# Fitting a nanobody to a helical site on a MerR-family regulator

How can a binder cover greasy side chains while accommodating the charges around them? That is the problem posed by this helical site on a MerR-family transcriptional regulator (duplicated domains) from Eubacteriales, where leucines, isoleucines and a phenylalanine share a surface with arginine, lysines and glutamates.

Target sequence: MKSYRPIELAKMFNLHSNTIRFYESIGYISKASRKPNGYREFTDKHILQLTICRHILGYRYTNRHIRDTGKLIIICSAESKLIEGKQYAQDYIKIIQNEIEIAEKTAQLLHKWAELKRDTDNSDSIEKFYTRNEVACLLGVTSEAVRNWERNDLIKSDKRGYRNAVLFNNIDLDRIRIIYMLRQTGYSMSAIHRCLMVYDKGQTELVVAALNKTDERELLSVGDCWLSELKKLESAAEEIPLIFDKLKES

Starting nanobody: QVQLQESGGGLVQAGGSLRLSCTVSGRLGDPSALGWFRQAAGKGREFVAAMNRFGILTYHTDSVKGRFTISKDSAKNTMYLQMNSLKPEDTAVYYCAHFGGLKLAFRPEKVENWGQGTQVTVSS

Backbone model:
Amino acid sequence: MKSYRPIELAKMFNLHSNTIRFYESIGYISKASRKPNGYREFTDKHILQLTICRHILGYRYTNRHIRDTGKLIIICSAESKLIEGKQYAQDYIKIIQNEIEIAEKTAQLLHKWAELKRDTDNSDSIEKFYTRNEVACLLGVTSEAVRNWERNDLIKSDKRGYRNAVLFNNIDLDRIRIIYMLRQTGYSMSAIHRCLMVYDKGQTELVVAALNKTDERELLSVGDCWLSELKKLESAAEEIPLIFDKLKES
Amino acid sequence: QVQLQESGGGLVQAGGSLRLSCTVSGRLGDPSALGWFRQAAGKGREFVAAMNRFGILTYHTDSVKGRFTISKDSAKNTMYLQMNSLKPEDTAVYYCAHFGGLKLAFRPEKVENWGQGTQVTVSS
Repeated sequence: MKSYRPIELAKMFNLHSNTIRFYESIGYISKASRKPNGYREFTDKHILQLTICRHILGYRYTNRHIRDTGKLIIICSAESKLIEGKQYAQDYIKIIQNEIEIAEKTAQLLHKWAELKRDTDNSDSIEKFYTRNEVACLLGVTSEAVRNWERNDLIKSDKRGYRNAVLFNNIDLDRIRIIYMLRQTGYSMSAIHRCLMVYDKGQTELVVAALNKTDERELLSVGDCWLSELKKLESAAEEIPLIFDKLKES
Repeated sequence: QVQLQESGGGLVQAGGSLRLSCTVSGRLGDPSALGWFRQAAGKGREFVAAMNRFGILTYHTDSVKGRFTISKDSAKNTMYLQMNSLKPEDTAVYYCAHFGGLKLAFRPEKVENWGQGTQVTVSS
């Protein structure tokens, strides 16, 4: 069985040796054996575990569900919980694909905003309503996150349903998708509030300035960058179940 | 920008061996994969073998399994294709290819960067 030193793995993965030791120390890869001379001995199993780490870590604009599931996969790999880990990896792909769908819809909406179109033409003659819980489910967030946006005056609906529950229509949902995107890409609640106030006053040319950006292309770039990062993550995630199959063989 | 440079092609008798090299310059993104395609005269480019950027997940088309082995030397940023037991039907221009991920490696339209190609000719 071939063994490797930290520097050899570092070269293989284009990482610093300290990163390898750090991953070992926090349980992202399994502990290496030590020889009497004190050398760490990493094996092909550790290479597979490191590959999983590199496929999950370092992507921008991920939601908490993606990050939490990714950590579970890494821990399962390091602890040899291979059946569980492969299942989490398959779930991970589905979670990412759902986020890509949200990002695609949001990017389409941003392009409509850039063309200064405010019509309701993309709605059919059938109006649909969503409860807060349904909105939260669509976005992969808690209902409390949506309530927090309401409390911060980012979204307001006057529609009510059973037992006076708040209802959102398609226009509200589009606005909520934009709020979600801006939160995922790092904008503060106050910046989002300024942006939405300007938009509500019909001053769409000032939306970019309210986000402290120089022009509209920067806002469109935020949406496209989010989608691009998610598609890279999906491609990496699709390899992870195959890595678990190789771990099972070792 | 990623650039790919093939070498190691040539003329060989049936049953012989060759090793192709692909030197990678520039930084591969995450995710990425590397692979080999080949193109016989008058035909399209066909998949031969691929590996993930780390060289640990590998795939070979059925017609070359057991005869061809894809590998990587990370110290030299070089991918290899070891070709043993060569047959006349292996005659083609062999191309090194770079992809955005291993799942995409089977589709030539998904290649992000191609090498220039190297001729392999197997005589009977």

Residues are numbered sequentially along each chain, not by an antibody scheme. All structures, and all verdicts on whether binding rises, falls or holds, are computed rather than measured. Each design modifies the running best, initially the starting nanobody, and its substitutions are carried forward only if predicted binding improves.

## The CDR2 patch and the CDR3 edge

Q: The binder's Leu57, in CDR2, rests against the target's Leu242, Ile243 and Lys246. Does L57F improve or worsen predicted binding?

A: It worsens it, and no reliable bound structure emerges. Phenylalanine is also hydrophobic, so its broad, rigid ring is probably the wrong shape here.

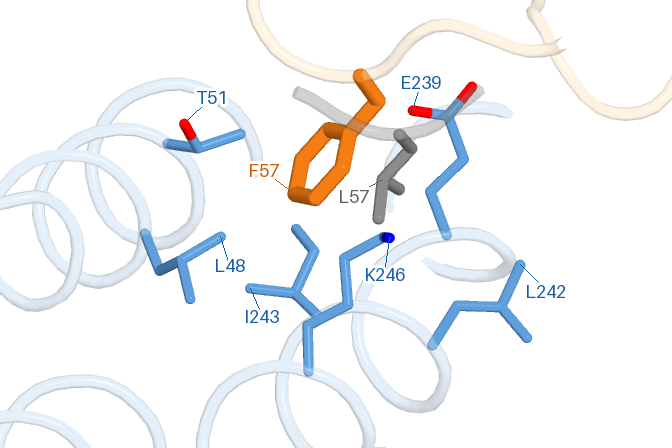
L57F near the target's Leu242, Ile243 and Lys246, with the old side chain gray, the new one orange and target residues blue. Throughout, dashed lines are the polar contacts of just the one model drawn; some don't hold up in repeat predictions, and the text doesn't count them.

Q: Next to Leu57, the binder's Ile56 lies on the target's Ile47 and Leu48. Could I56Y + L57Y give a tighter hold?

A: No, the predicted hold is looser, and the binder's placement is uncertain. A ring at 57 may again be the trouble, though Tyr56 could contribute.

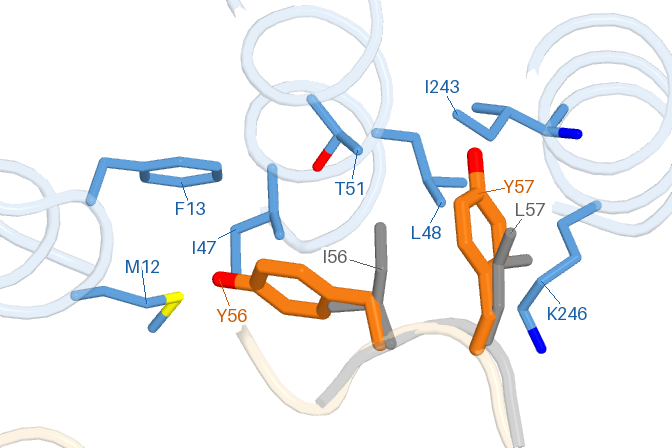
I56Y + L57Y, laid onto the earlier design's pose, near the target's Ile47, Leu48, Ile243 and Lys246.

Q: The binder's Pro31, in CDR1, contacts the target's Lys232, Ser235 and Ala236, while its Gly101, in CDR3, grazes Ser235 and Glu239. Does P31V + G101R retain less affinity than the running best?

A: Yes, it is predicted to retain less, with no dependable docking. Arginine might complement the nearby glutamates but may lack room, and losing proline could reshape CDR1.

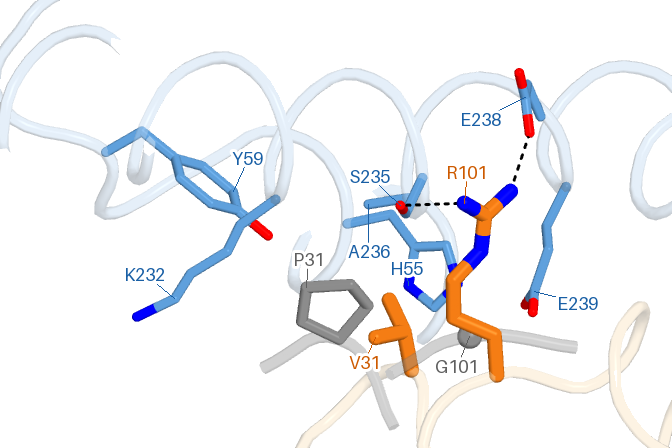
P31V + G101R near the target's Lys232, Ser235, Ala236 and Glu239.

Q: How would G101T alone, at that light contact with the target's Ser235 and Glu239, change the interaction?

A: It would weaken it, by prediction, leaving the complex poorly defined. Threonine branches close to the backbone, which this loop position may not accommodate.

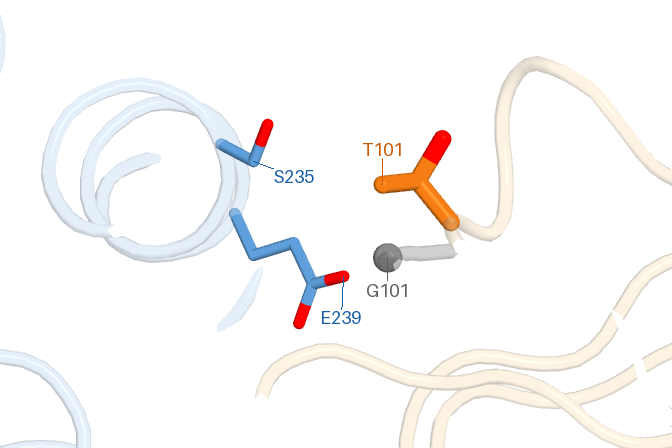
G101T beside the target's Ser235 and Glu239.

Q: The binder's Arg53 sits near the like-charged Arg54 of the target, and its Ile56 covers Ile47 and Leu48. Does R53E + I56W help or hurt predicted binding?

A: It hurts, and no convincing complex forms. Reversing the charge looks sensible in isolation; tryptophan's bulk may outweigh any benefit, but the effects cannot be separated.

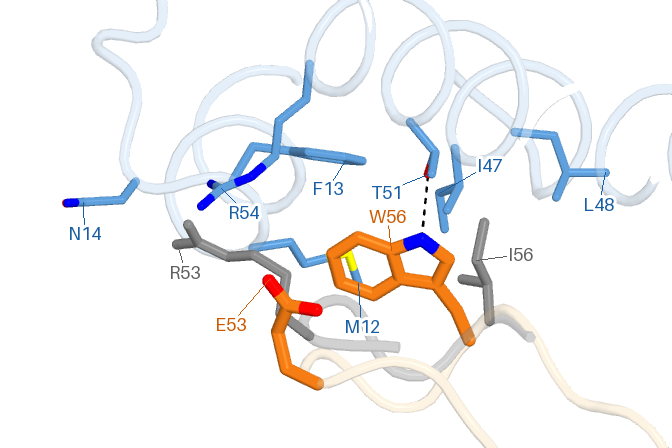
R53E + I56W near the target's Ile47, Leu48 and Arg54.

Q: The binder's Phe54 nestles among the target's Phe13, Thr51, Arg54 and His55, and its Gly101 skims Ser235 and Glu239. Could F54Y + G101S tighten the hold?

A: Yes, the predicted hold is tighter, and this becomes the running best. Tyr54 keeps the target's Phe13, Thr51 and His55 but leaves Arg54, while Ser101 only brushes Ser235. The binder's Asn52 gains a hydrogen bond to the target's Glu239 as Leu102 loses its backbone bond there, and the two arginines no longer sit close. That relief may help, but neither substitution can claim the gain alone.

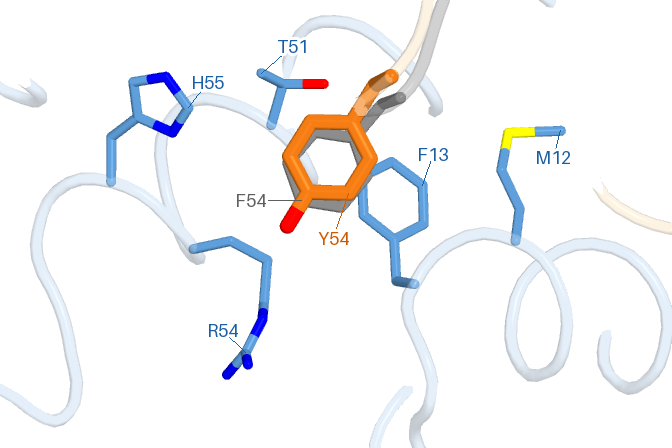
F54Y among the target's Phe13, Thr51, Arg54 and His55.

## Polar contacts and their neighbors

Q: The binder's Pro31 still meets the target's Lys232, Ser235 and Ala236. Does P31Y retain less affinity than the running best?

A: Yes, far less in the prediction, with no trustworthy binding mode. A large ring probably cannot fit where CDR1 approaches this helix.

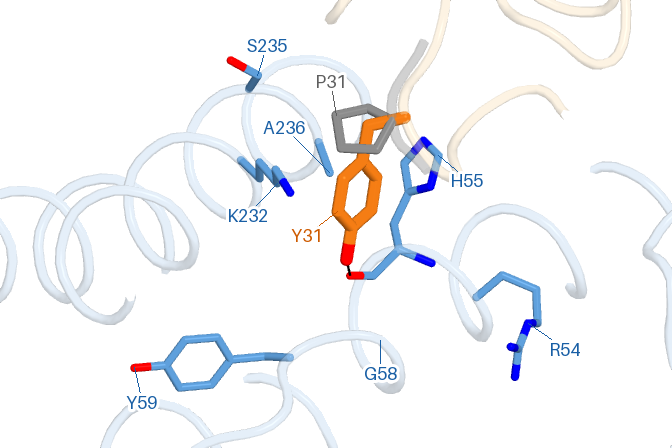
P31Y near the target's His55, Lys232, Ser235 and Ala236.

Q: The binder's Asp30 forms a salt bridge with the target's Arg54, and its Leu57 now touches Glu239 as well as Leu242, Ile243 and Lys246. How would D30S + L57M change the interaction?

A: It would greatly weaken it, the prediction says, and the docking is unresolved. Serine gives up the salt bridge and flexible methionine gives up leucine's branched shape; either could matter.

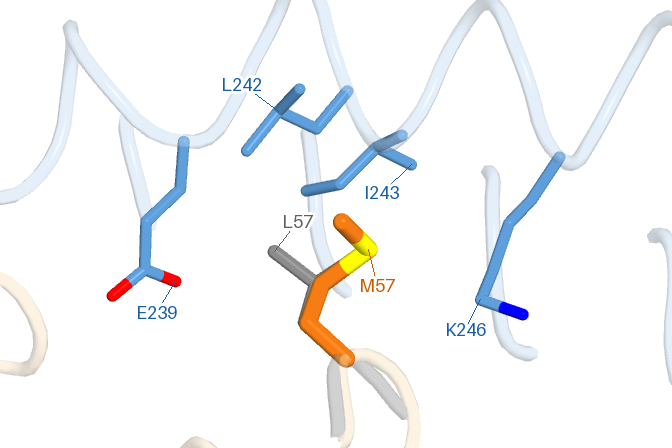
L57M, laid onto the earlier design's pose, near the target's Glu239, Leu242, Ile243 and Lys246.

Q: The binder's Lys103, in CDR3, lies along the target's Glu238 and pairs with its charge, while Leu57 occupies the patch around Ile243. Does L57Y + K103N improve or worsen predicted binding?

A: It worsens it sharply, leaving no credible arrangement. Asparagine cannot form the salt bridge, but the accompanying ring at 57 could explain the loss too.

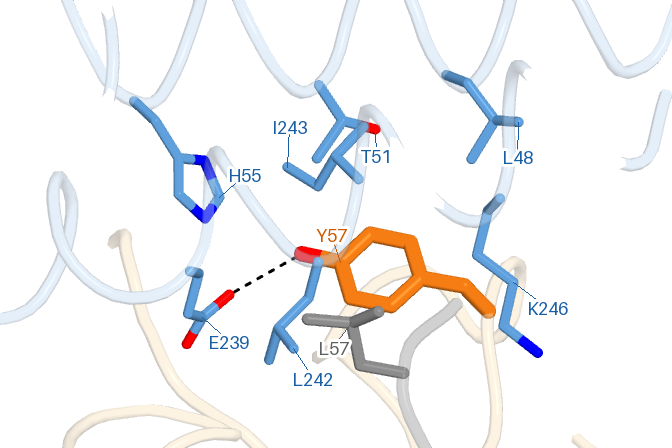
L57Y near the target's Glu239, Leu242, Ile243 and Lys246.

Q: The binder's Asn52 hydrogen-bonds to the target's Glu239, and its Tyr54 covers Phe13, Thr51 and His55. Could N52D + Y54N grip more tightly?

A: No, the predicted grip is much looser and the orientation uncertain. Aspartate would put a negative charge beside the glutamate, and asparagine would remove the aromatic surface. Both are plausible costs.

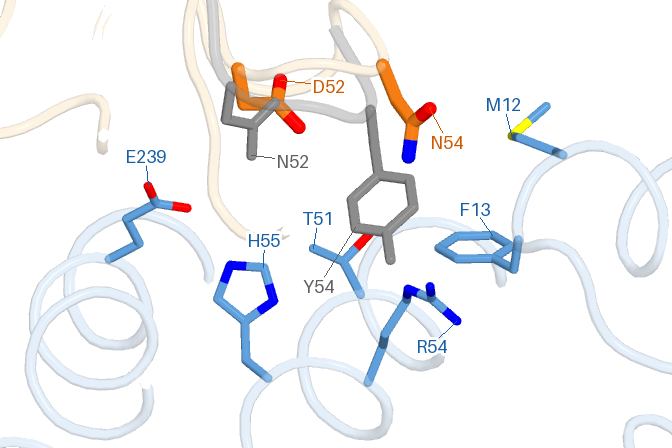
N52D + Y54N near the target's Phe13, Thr51, His55 and Glu239.

Q: The binder's Tyr59, in CDR2, just reaches the target's Leu242, and its Leu102 leans on Glu239. Does Y59F + L102G retain less affinity?

A: Yes, much less is expected, and the complex cannot be placed reliably. Glycine removes packing and may loosen CDR3, although the lost tyrosine hydroxyl could also matter.

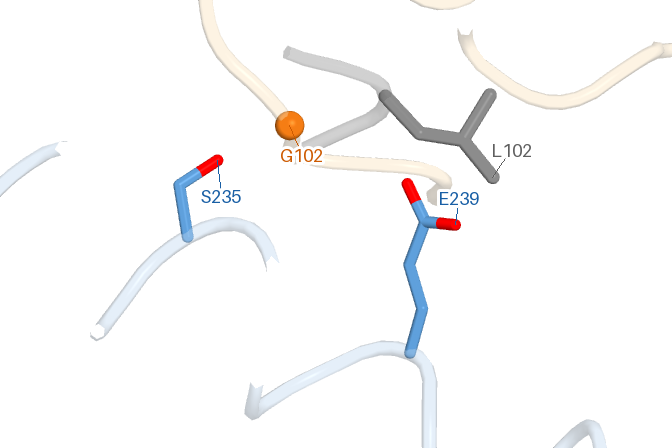
L102G beside the target's Ser235 and Glu239.

Q: The binder's Ser101 makes only glancing contact with the target's Ser235. How would S101A change the interaction?

A: It likely wouldn't, as predicted binding is about equal, so serine stays. Alanine makes the same faint contact, suggesting that small size matters more than the hydroxyl.

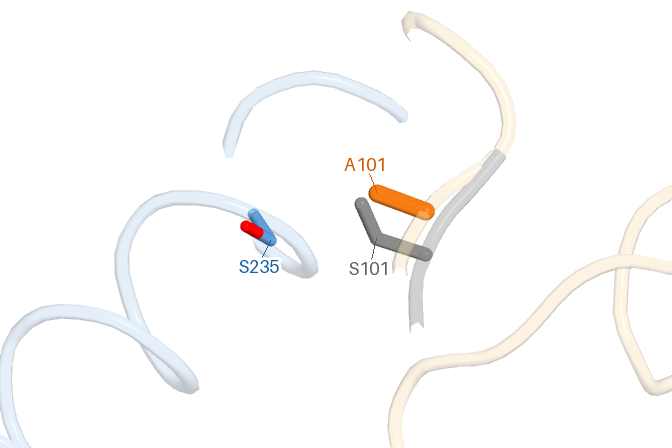
S101A beside the target's Ser235.

## Where CDR1 and CDR2 meet the helices

Q: The binder's Ile56 now touches the target's Ile47, Leu48 and Thr51. Does I56F improve or worsen predicted binding?

A: It improves it, giving a new running best. The ring keeps those contacts and reaches the target's Ile243. This added hydrophobic packing apparently outweighs contacts lost elsewhere: binder Pro31 with target Lys232, Asn52 with Glu239, and Tyr54 with His55.

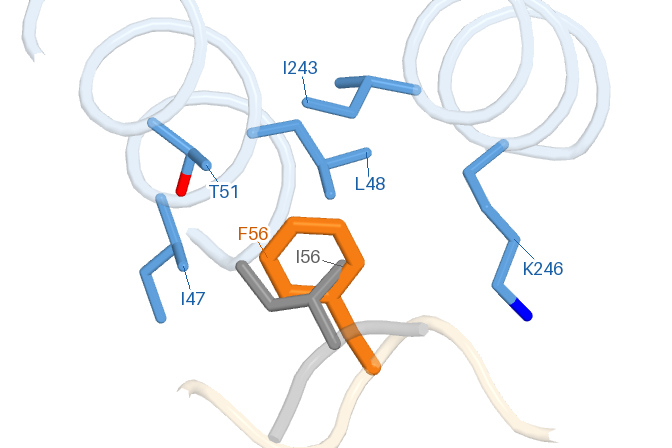
I56F among the target's Ile47, Leu48, Thr51 and Ile243.

Q: The binder's Pro31 rests on the target's Ser235 and Ala236, and its Phe56 spans Ile47, Leu48, Thr51 and Ile243. Could P31G + F56V give a tighter hold?

A: No, the modelled hold is looser. Val56 reaches only the target's Leu48, and Gly31 merely skirts its Tyr59, Ala236 and Glu239. The binder's Asn52 regains its bond to Glu239 and Leu57 gains packing with Ile243, but these seem not to repay the lost surface.

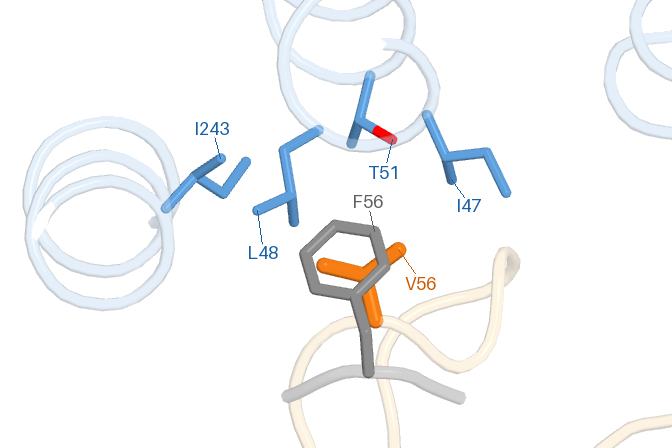
F56V near the target's Ile47, Leu48, Thr51 and Ile243.

Q: The binder's Asp30 still pairs with the target's Arg54, and its Phe56 still stretches from Ile47 to Ile243. Does D30N + F56V retain less affinity than the running best?

A: No, it is predicted to hold more, and both substitutions are kept. Asn30 trades the salt bridge for hydrogen bonds to the target's Arg54 backbone and Tyr59. Val56 touches Leu48 and Thr51. The binder's Pro31, Asn52 and Tyr54 also recover contact with the target's Lys232, Glu239 and Arg54, respectively. Unlike aspartate, asparagine can both donate and accept hydrogen bonds, which may suit this spot.

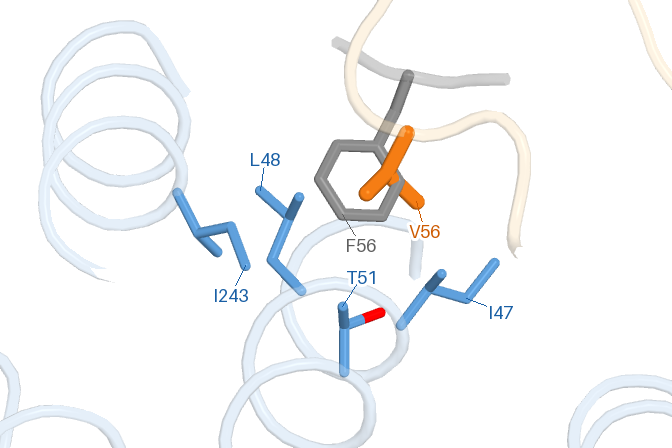
F56V shown with the target's Ile47, Leu48, Thr51 and Ile243.

Q: The binder's Pro31 again lies against the target's Lys232, Ser235 and Ala236. How would P31G alone change the interaction?

A: It would strengthen it, by prediction, making this the running best. Gly31 lightly touches the target's His55, Ser235, Ala236 and Glu239. Asn30 shifts its hydrogen bonding from Arg54 and the Tyr59 side chain to the backbone and side chain of His55. The binder's Asn52 adds packing against Glu239, while Val56 leaves Leu48.

Glycine may free CDR1 to settle Asn30 more favorably. This design differs from the weaker P31G + F56V design only by D30N, so asparagine is the predicted advantage in this setting.

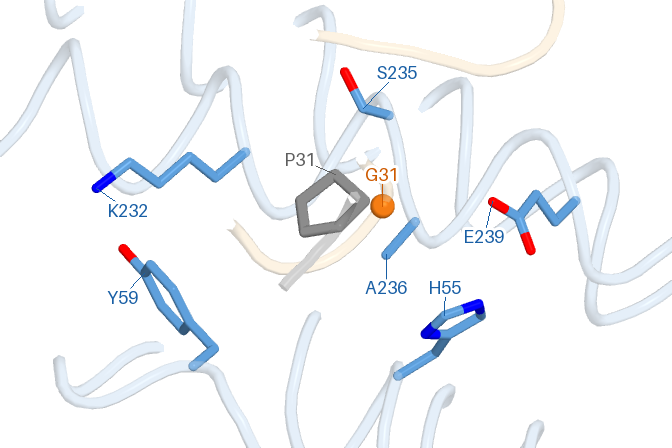
P31G near the target's His55, Ser235, Ala236 and Glu239.

Q: The binder's Leu57 contacts the target's Glu239, Leu242, Ile243 and Lys246, and its Gly100 backbone hydrogen-bonds to Ser235. Does L57I + G100H improve or worsen predicted binding?

A: It worsens it greatly, and no well-defined complex remains. Isoleucine moves the branch point and histidine adds bulk at a close backbone contact; either might disrupt the fit.

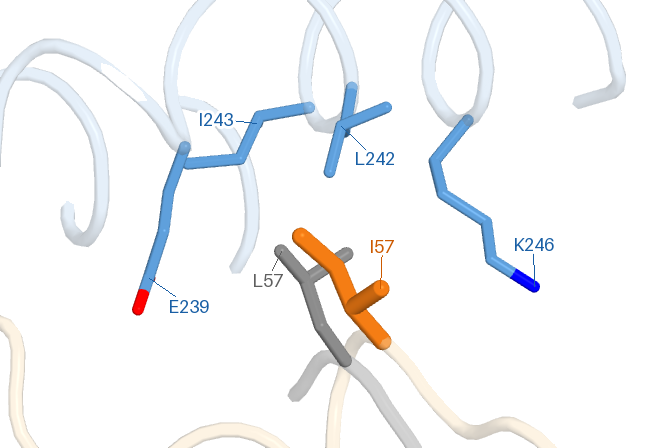
L57I near the target's Glu239, Leu242, Ile243 and Lys246.

## What this target wants

The best design overall carries D30N + P31G + F54Y + I56V + G101S. Its predicted binding is far better than the start's, and its interface is modelled with confidence.

Final nanobody: QVQLQESGGGLVQAGGSLRLSCTVSGRLGNGSALGWFRQAAGKGREFVAAMNRYGVLTYHTDSVKGRFTISKDSAKNTMYLQMNSLKPEDTAVYYCAHFGSLKLAFRPEKVENWGQGTQVTVSS

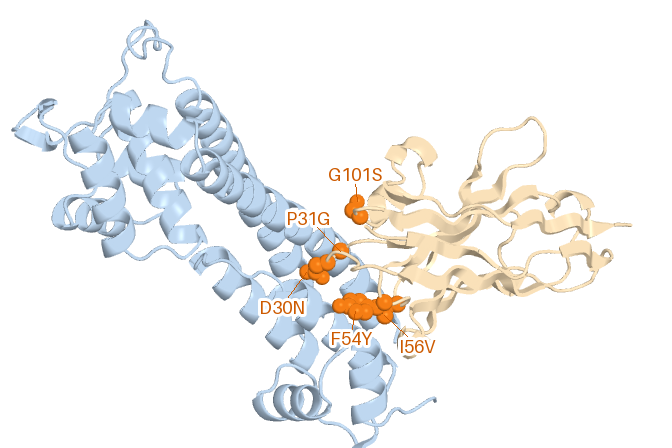
The final complex, with the target pale blue, the binder pale orange and side chains that differ from the start as orange spheres.

In CDR2, the predictions favor an aromatic residue at 54 against the target's Phe13, Thr51 and His55, and leucine at 57 against Leu242, Ile243 and Lys246. Every design replacing that leucine fares worse, though only phenylalanine is tested alone. Position 56 is more forgiving: phenylalanine improves on isoleucine, and valine serves alongside Asn30.

At the polar contacts, they favor neutral amides, with the binder's Asn30 bonding to the target's His55 and Asn52 to Glu239. Glycine at 31 helps when Asn30 is present. In CDR3, they favor keeping Gly100 and a small, unbranched residue at 101 beside the target's Ser235, Leu102 on Glu239, and positive Lys103 at Glu238.

The clearest things to avoid are a large ring at binder position 31 or 57 and threonine at 101. Acid at 52, bulk at 100 and a shortened side chain at 102 or 103 also look unfavorable, although each is seen only with a second substitution.